Scientist: How does a binder grip a surface where greasy side chains sit among charges of both signs? That is the problem on this bacterial HigA family addiction module antidote protein, and the binder is a nanobody.

The target sequence is: MSIPNIHKREIPPTHPGEMLREDFMPDYHLPPTSLASALGVSRQTVHDLLKEKRAVTPLMALRLSRLFGNSPEFWSRAQQSRNLWESERQYFNDLDHIHPLTPQY

The starting design is: ELQLVESGGGLVQAGGSLTVSCAASGRTISDFEMGWSRQAPGKERELVAVITAFGRAKYADTVKGRFTISRDNAKNTLYLQMNSLKPEDTAMYYCAAGDFFSDYLEYWGQGTQVTVSG

The two are predicted to dock like this:
Amino acid sequence: MSIPNIHKREIPPTHPGEMLREDFMPDYHLPPTSLASALGVSRQTVHDLLKEKRAVTPLMALRLSRLFGNSPEFWSRAQQSRNLWESERQYFNDLDHIHPLTPQY
Amino acid sequence: ELQLVESGGGLVQAGGSLTVSCAASGRTISDFEMGWSRQAPGKERELVAVITAFGRAKYADTVKGRFTISRDNAKNTLYLQMNSLKPEDTAMYYCAAGDFFSDYLEYWGQGTQVTVSG
Repeated sequence: MSIPNIHKREIPPTHPGEMLREDFMPDYHLPPTSLASALGVSRQTVHDLLKEKRAVTPLMALRLSRLFGNSPEFWSRAQQSRNLWESERQYFNDLDHIHPLTPQY
Repeated sequence: ELQLVESGGGLVQAGGSLTVSCAASGRTISDFEMGWSRQAPGKERELVAVITAFGRAKYADTVKGRFTISRDNAKNTLYLQMNSLKPEDTAMYYCAAGDFFSDYLEYWGQGTQVTVSG
């Protein structure tokens, strides 16, 4: 049975940088410098990603999917979920003024 | 499709402990982010604990250090161990599940009442 979920979420969706740091890198004993080399990106890019200060772009999703063998959609959808949560909280006052339309039959 | 049934609620004295359970059927819970929400009369639902598909737990600040979420994939069951209970923890507790990538939980149980007196 589903109940509409209209309440605030106080616990943020997991950032893809958190997943990478906590759920993927340990399984391969992969330090950040090795990750940067394997992905073909700068060490600063990896640092910012693991600190959750840089978004996973479509290109980064493709790089990560090649490295870890999962789909690029895994990474992109994780980032999308986090972005929506952050945007809803940041822009609540702007969004609170928008109301659903009622269909005219 | 995924069905969730909570149990284990009841009356407990302040400072006490209680574990609520959520039996899942129709789908395996390992595919989902699972969580516990609560709603006190006249208040909005509050998501208090989640456990990711990778098994990592996260908590709202109001319950951190007192509540523990866990799951048993073999029994397809989610748990919330509540310690050091306070009267403000009184609420209907709902088990919830969602798409791993969702910013909200779309499957909900009917709830189990927890009442903390004193």

Colleague: The target's helices present hydrophobic Met19, Phe24 and Phe74 alongside acidic Glu18, Glu22 and Asp23 and basic Arg77. Its N-terminal stretch adds Arg9 and Ile11. Numbering is sequential along each chain, without an antibody scheme. All structures and outcomes here are computed predictions, not measurements. Each design is compared with the baseline, the best one so far.

Scientist: What happens with Glu33→Arg in the binder's CDR1 and Tyr104→Phe in CDR3?

Colleague: Predicted affinity is much lower. In the baseline, Glu33 forms a salt bridge with target Arg9, and Tyr104 rests against target Asn5. The new design cannot be placed reliably, so its contacts are unknown. Arginine facing arginine would plausibly repel, but the lost tyrosine hydroxyl may also matter.

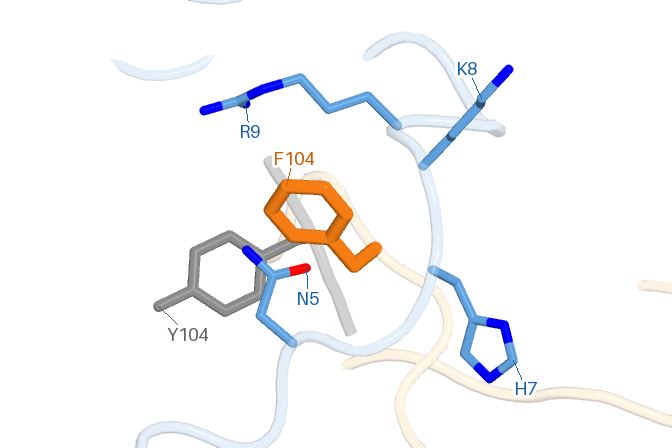
Tyr104→Phe near target Asn5, His7, Lys8 and Arg9, with the old side chain gray, the new one orange and target residues blue. Here and below, any dashes link polar atoms that lie close in one sampled model; the text counts only contacts that most of the models share.

Scientist: And Phe54→Arg in CDR2 with Phe100→Glu in CDR3?

Colleague: That pair is predicted to be very damaging. Phe54 lies against target Asp23, Phe24 and Phe74, while Phe100 meets target Met19 and Phe74. No dependable arrangement emerges afterward. Burying charges in this largely hydrophobic patch probably costs too much, since they must shed water.

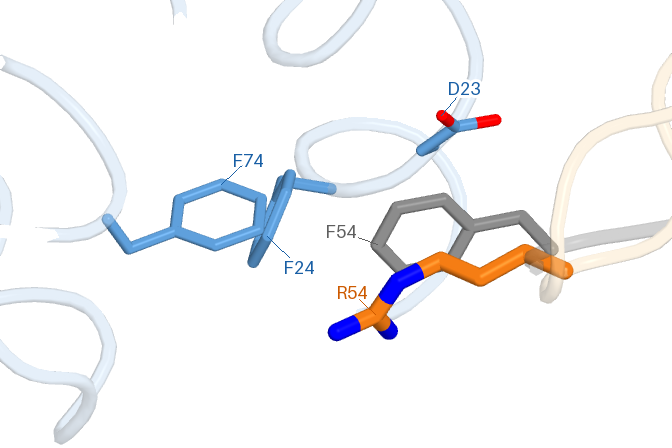
Phe54→Arg beside target Asp23, Phe24 and Phe74.

Scientist: Suppose the rings stay aromatic, with Phe54→Tyr and, in CDR3, Phe101→Trp?

Colleague: This design is predicted to bind far more weakly. Baseline Phe101 contacts target Phe74, Arg77 and Ala78, and its backbone hydrogen-bonds to target Ser81. The new geometry is uncertain. A hydroxyl at 54 or a larger ring at 101 could crowd the area around target Phe74, which both original rings touch.

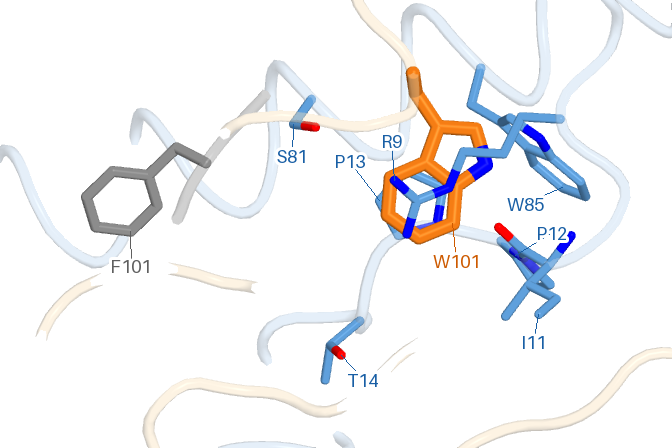
Phe101→Trp laid onto the baseline pose, with target residues including Arg9, Pro13, Ser81 and Trp85.

Scientist: What about Phe54→Trp with Tyr104→Thr?

Colleague: Together they are predicted to be very harmful, and no trustworthy complex results. Tryptophan may be too bulky for the space beside target Phe24 and Phe74, while threonine offers less surface to target Asn5. This design alone cannot separate those possibilities.

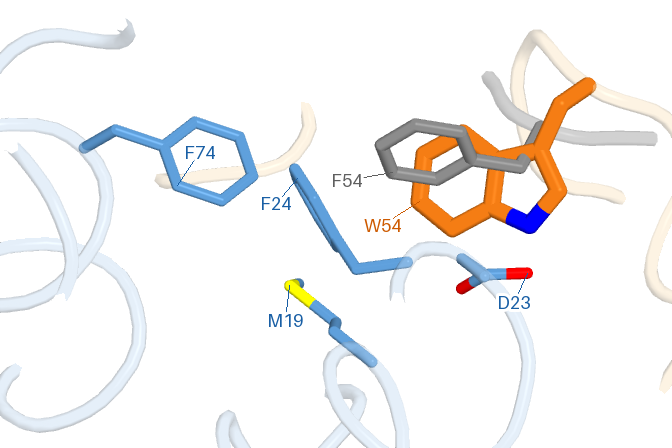
Phe54→Trp superimposed on the baseline pose, among target Met19, Asp23, Phe24 and Phe74.

Scientist: How do Asp99→Trp and Phe100→Asp fare, side by side in CDR3?

Colleague: Predicted affinity is lower. Asp99 pairs with target Arg77 in the baseline, and tryptophan cannot make that salt bridge. Aspartate at 100 is also a poor chemical match for target Met19 and Phe74. Either could explain the loss, though where the new side chains settle is unresolved.

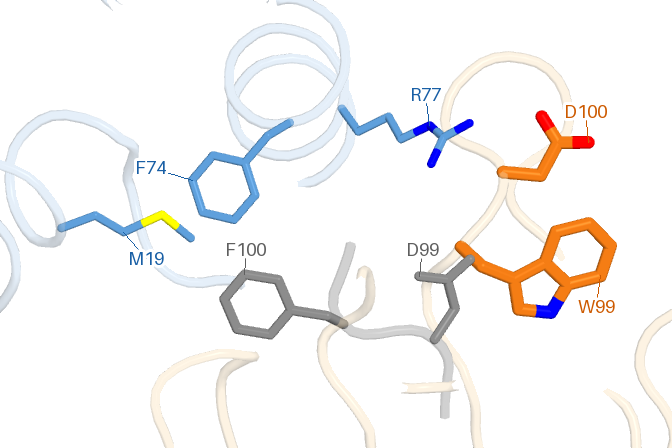
Asp99→Trp and Phe100→Asp with target Met19, Phe74 and Arg77.

Scientist: And Glu33→Gln with Asp99→Tyr?

Colleague: These changes are predicted to be harmful. They remove the negative charges that pair with target Arg9 and Arg77, respectively. Both replacements can hydrogen-bond, so polarity alone may not substitute for charge, but there is no reliable structure to check that against.

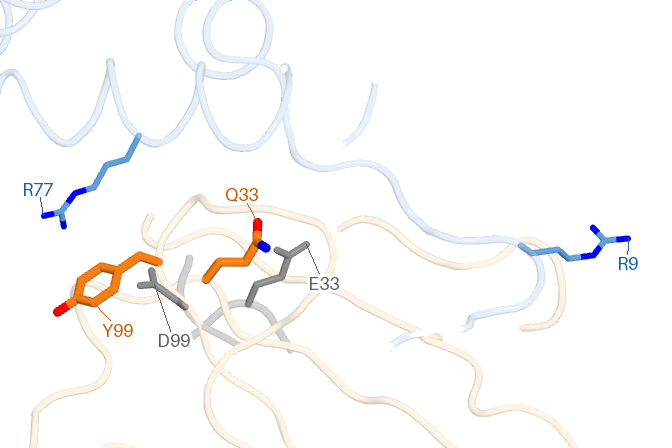
Asp99→Tyr and Glu33→Gln with target Arg9 and Arg77.

Scientist: What if Phe54→Leu and Phe101→Met supply hydrophobic side chains without rings?

Colleague: Predicted affinity is far lower, and the binder's placement becomes doubtful. Flat phenyl rings may cover the surface around target Phe74 in a way that smaller leucine or flexible methionine cannot. At one or both positions, being greasy seems insufficient.

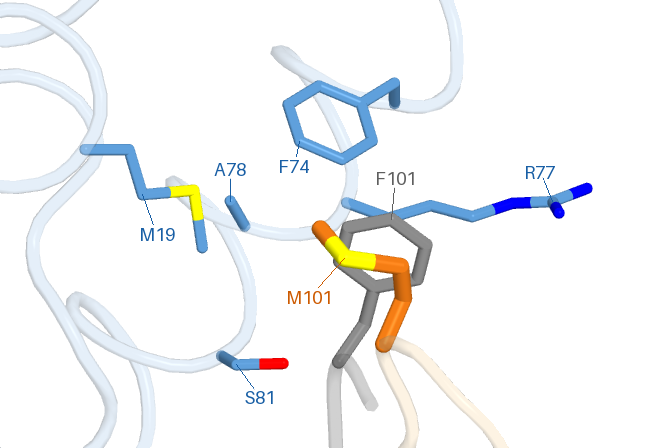
Phe101→Met among target Met19, Phe74, Arg77, Ala78 and Ser81.

Scientist: What comes of Arg56→Tyr in CDR2 with Phe100→Val?

Colleague: The combination is predicted to be severely damaging. Arg56 lies along target Glu18, Glu22 and Asp23, forming salt bridges with Glu18 and Asp23. The replacements' contacts cannot be assigned, but tyrosine lacks the charge for that acidic cluster, and valine may fall short of target Met19 and Phe74.

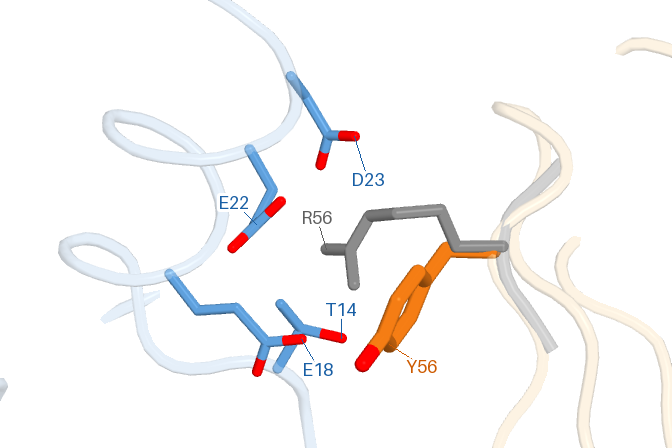
Arg56→Tyr laid onto the baseline pose, near target Thr14, Glu18, Glu22 and Asp23.

Scientist: And Lys58→Leu in CDR2 with Asp103→Trp in CDR3?

Colleague: The design is predicted to bind more weakly. Lys58 touches target Ile11, hydrogen-bonds to Thr14 and pairs with Glu18. Asp103 sits near the like charge of target Glu88. With no clear new structure, I can only infer that losing lysine's polar contacts, or adding tryptophan's bulk, outweighs any relief of repulsion.

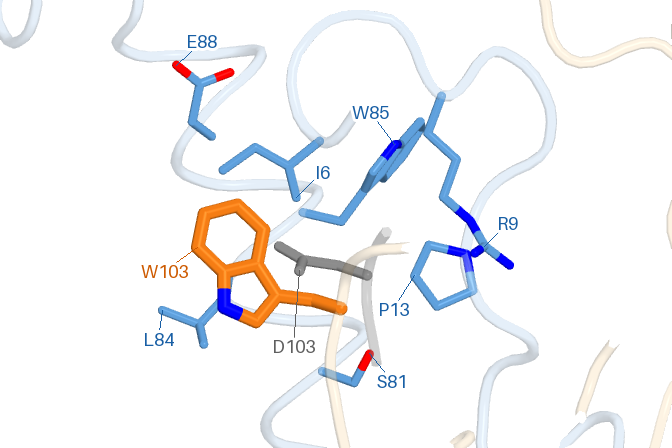
Asp103→Trp with target residues including Arg9, Ser81, Leu84, Trp85 and Glu88.

Scientist: How about Tyr59→Leu in CDR2 with Tyr104→Thr?

Colleague: They are predicted to be harmless, leaving things about level, so the baseline stays. Position 59 only grazes target Ile11 with either side chain, and Thr104 keeps the contact with target Asn5. Since threonine is tolerated here, Phe54→Trp is the likely cause of the loss in their earlier pairing.

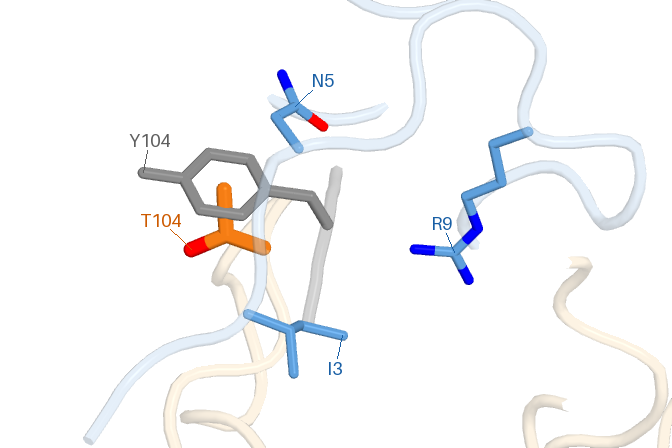
Tyr104→Thr near target Ile3, Asn5 and Arg9.

Scientist: Then what of Phe54→Tyr with Tyr104→Gln?

Colleague: Predicted affinity is much lower, with no convincing placement. Position 104, beside target Asn5, can accept a polar replacement, so suspicion falls on the hydroxyl introduced near target Asp23, Phe24 and Phe74. Glutamine is not threonine, however, and may share the blame.

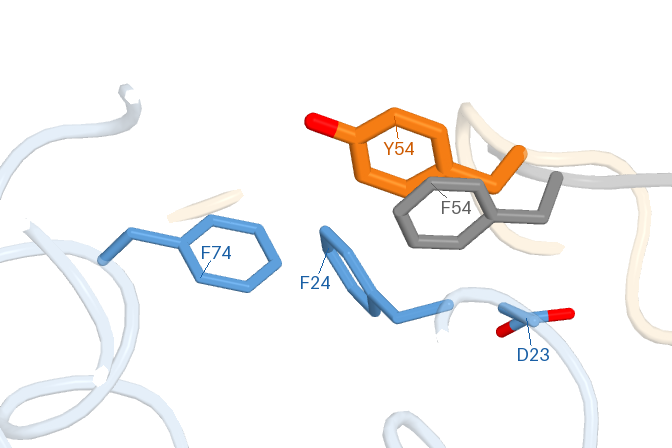
Phe54→Tyr beside target Asp23, Phe24 and Phe74.

Scientist: And Phe54→Trp with Phe101→Ile?

Colleague: This is predicted to be highly damaging. Both original rings meet target Phe74, and enlarging one side chain while shrinking the other apparently does not preserve the fit. The new contacts are uncertain, and because Trp54 is already suspect, we learn little about isoleucine itself.

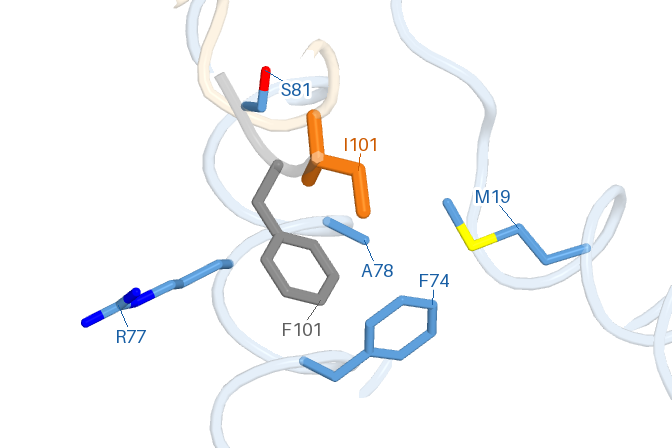
Phe101→Ile among target Met19, Phe74, Arg77, Ala78 and Ser81.

Scientist: What do Val50→Thr and Lys58→His do in CDR2?

Colleague: The result is predicted to bind much more weakly. Both original residues touch target Ile11, and threonine would bring a hydroxyl to that nonpolar contact. Histidine, shorter than lysine and mostly neutral, probably cannot keep the salt bridge to target Glu18. The modelled complex is too uncertain to distinguish these effects.

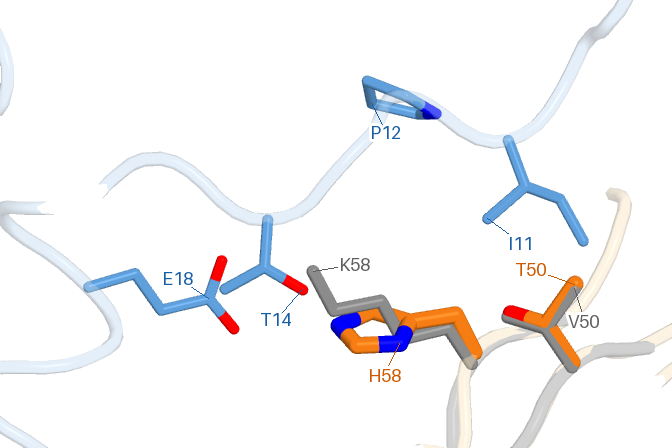
Lys58→His and Val50→Thr overlaid on the baseline pose, with target Ile11, Pro12, Thr14 and Glu18.

Scientist: And Ala53→Ile in CDR2 with Leu105→Val in CDR3?

Colleague: The pair is predicted to be helpful, and both changes enter the baseline. Neither original residue has a steady target contact. Now Ile53 brushes target Phe74, and Val105 grazes target Ile3 and Asn5. Elsewhere, binder Glu44 gains contact with target His7, Phe54 with target Met19, and Tyr104 with target Pro4. The direct contacts are too slight to explain much, so one or both changes may help their neighbors settle.

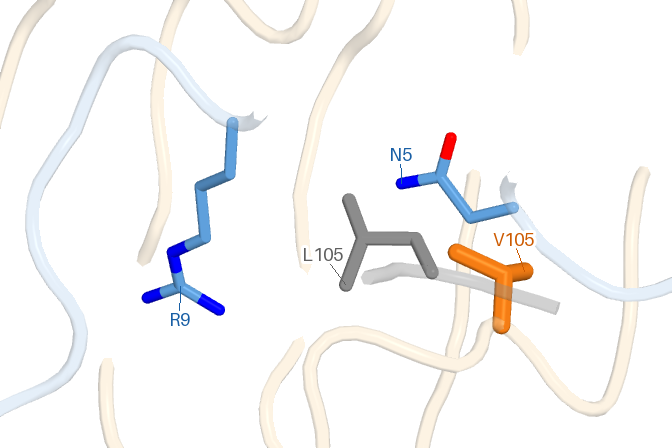
Leu105→Val near target Asn5 and Arg9.

Scientist: From that baseline, what about Asp103→Gly and Val105→Ser?

Colleague: This design is predicted to bind more tightly, and both changes are carried forward. The negative charge near target Glu88 disappears, and the Gly103 backbone hydrogen-bonds to target Ser81. Ser105 lightly touches target Ile6, His7 and Arg9.

The binder also shifts. Its Glu33 gains hydrogen bonds to target Thr14, and its Asp99 backbone bonds to target Arg9. In exchange, Glu44 loses contact with target His7, Leu47 with target Arg9, and Lys58 with target Ile11. Less repulsion and glycine's flexibility may allow a better fit, although neither change can take the credit alone.

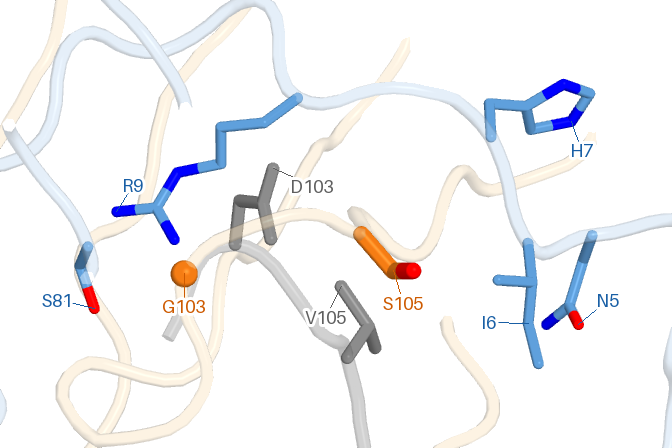
Asp103→Gly and Val105→Ser with target Asn5, Ile6, His7, Arg9 and Ser81.

Scientist: How do Ser102→Thr and Glu106→Asp fare in the same loop?

Colleague: Predicted affinity is lower, so neither is kept. Position 102 makes only glancing contacts, with target Arg9 and Ser81 before and Ser81 and Leu84 after. Glu106 pairs backbone to backbone with target His7, lies along Arg9, Glu10 and Ile11, and hydrogen-bonds to the backbones of Glu10 and Ile11, despite Glu10's like charge. Asp106 retains only the Arg9 contact and the bond to Glu10's backbone.

Binder Ala96 gains contact with target Ile11, but Tyr104 loses its backbone pairing with target Arg9. Aspartate may be too short to hold this stretch, though threonine could contribute.

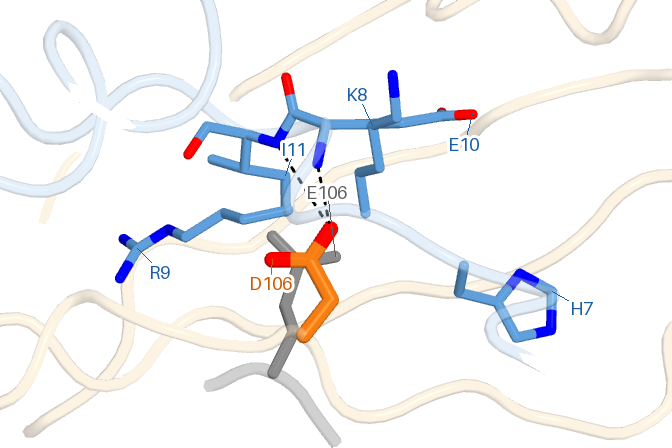
Glu106→Asp alongside target His7, Lys8, Arg9, Glu10 and Ile11.

Scientist: Which design is best overall?

Colleague: The one carrying Ala53→Ile, Asp103→Gly and Leu105→Ser relative to the start. Its predicted affinity is much higher than the starting design's, with moderate confidence in the modelled interface.

Its sequence is: ELQLVESGGGLVQAGGSLTVSCAASGRTISDFEMGWSRQAPGKERELVAVITIFGRAKYADTVKGRFTISRDNAKNTLYLQMNSLKPEDTAMYYCAAGDFFSGYSEYWGQGTQVTVSG

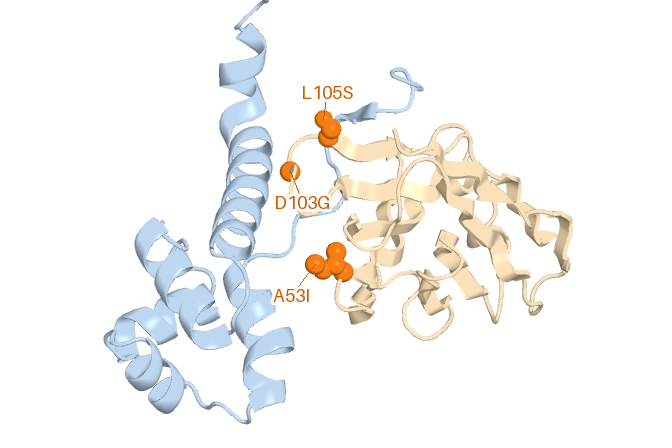
The whole final complex, with the target pale blue, the binder pale orange and side chains that differ from the start as orange spheres.

Scientist: So what does this target want from a binder?

Colleague: The predictions favor phenylalanines at binder positions 54, 100 and 101, gathered around target Phe74. The case is strongest at 54, where every design with a charged, hydroxylated, larger or smaller replacement fares far worse. Around that core they favor complementary charges: Arg56 and Lys58 for the target's acidic helix, and Glu33 for target Arg9. Asp99 also seems worth keeping, though its starting salt bridge is absent from the final model.

Along the target's N-terminal stretch, they favor nonpolar Leu47 and Val50 against target Ile11, backbone pairing through binder Tyr104, Glu106 and Trp108, and glutamate's reach at 106. Small, uncharged residues at 103 and 105 are favored together, while 59 and 104 show some latitude in the starting design. Because the changes come in pairs, these preferences are inferences, but they argue against putting charge into the hydrophobic core, reshaping its rings or removing the surrounding salt bridges.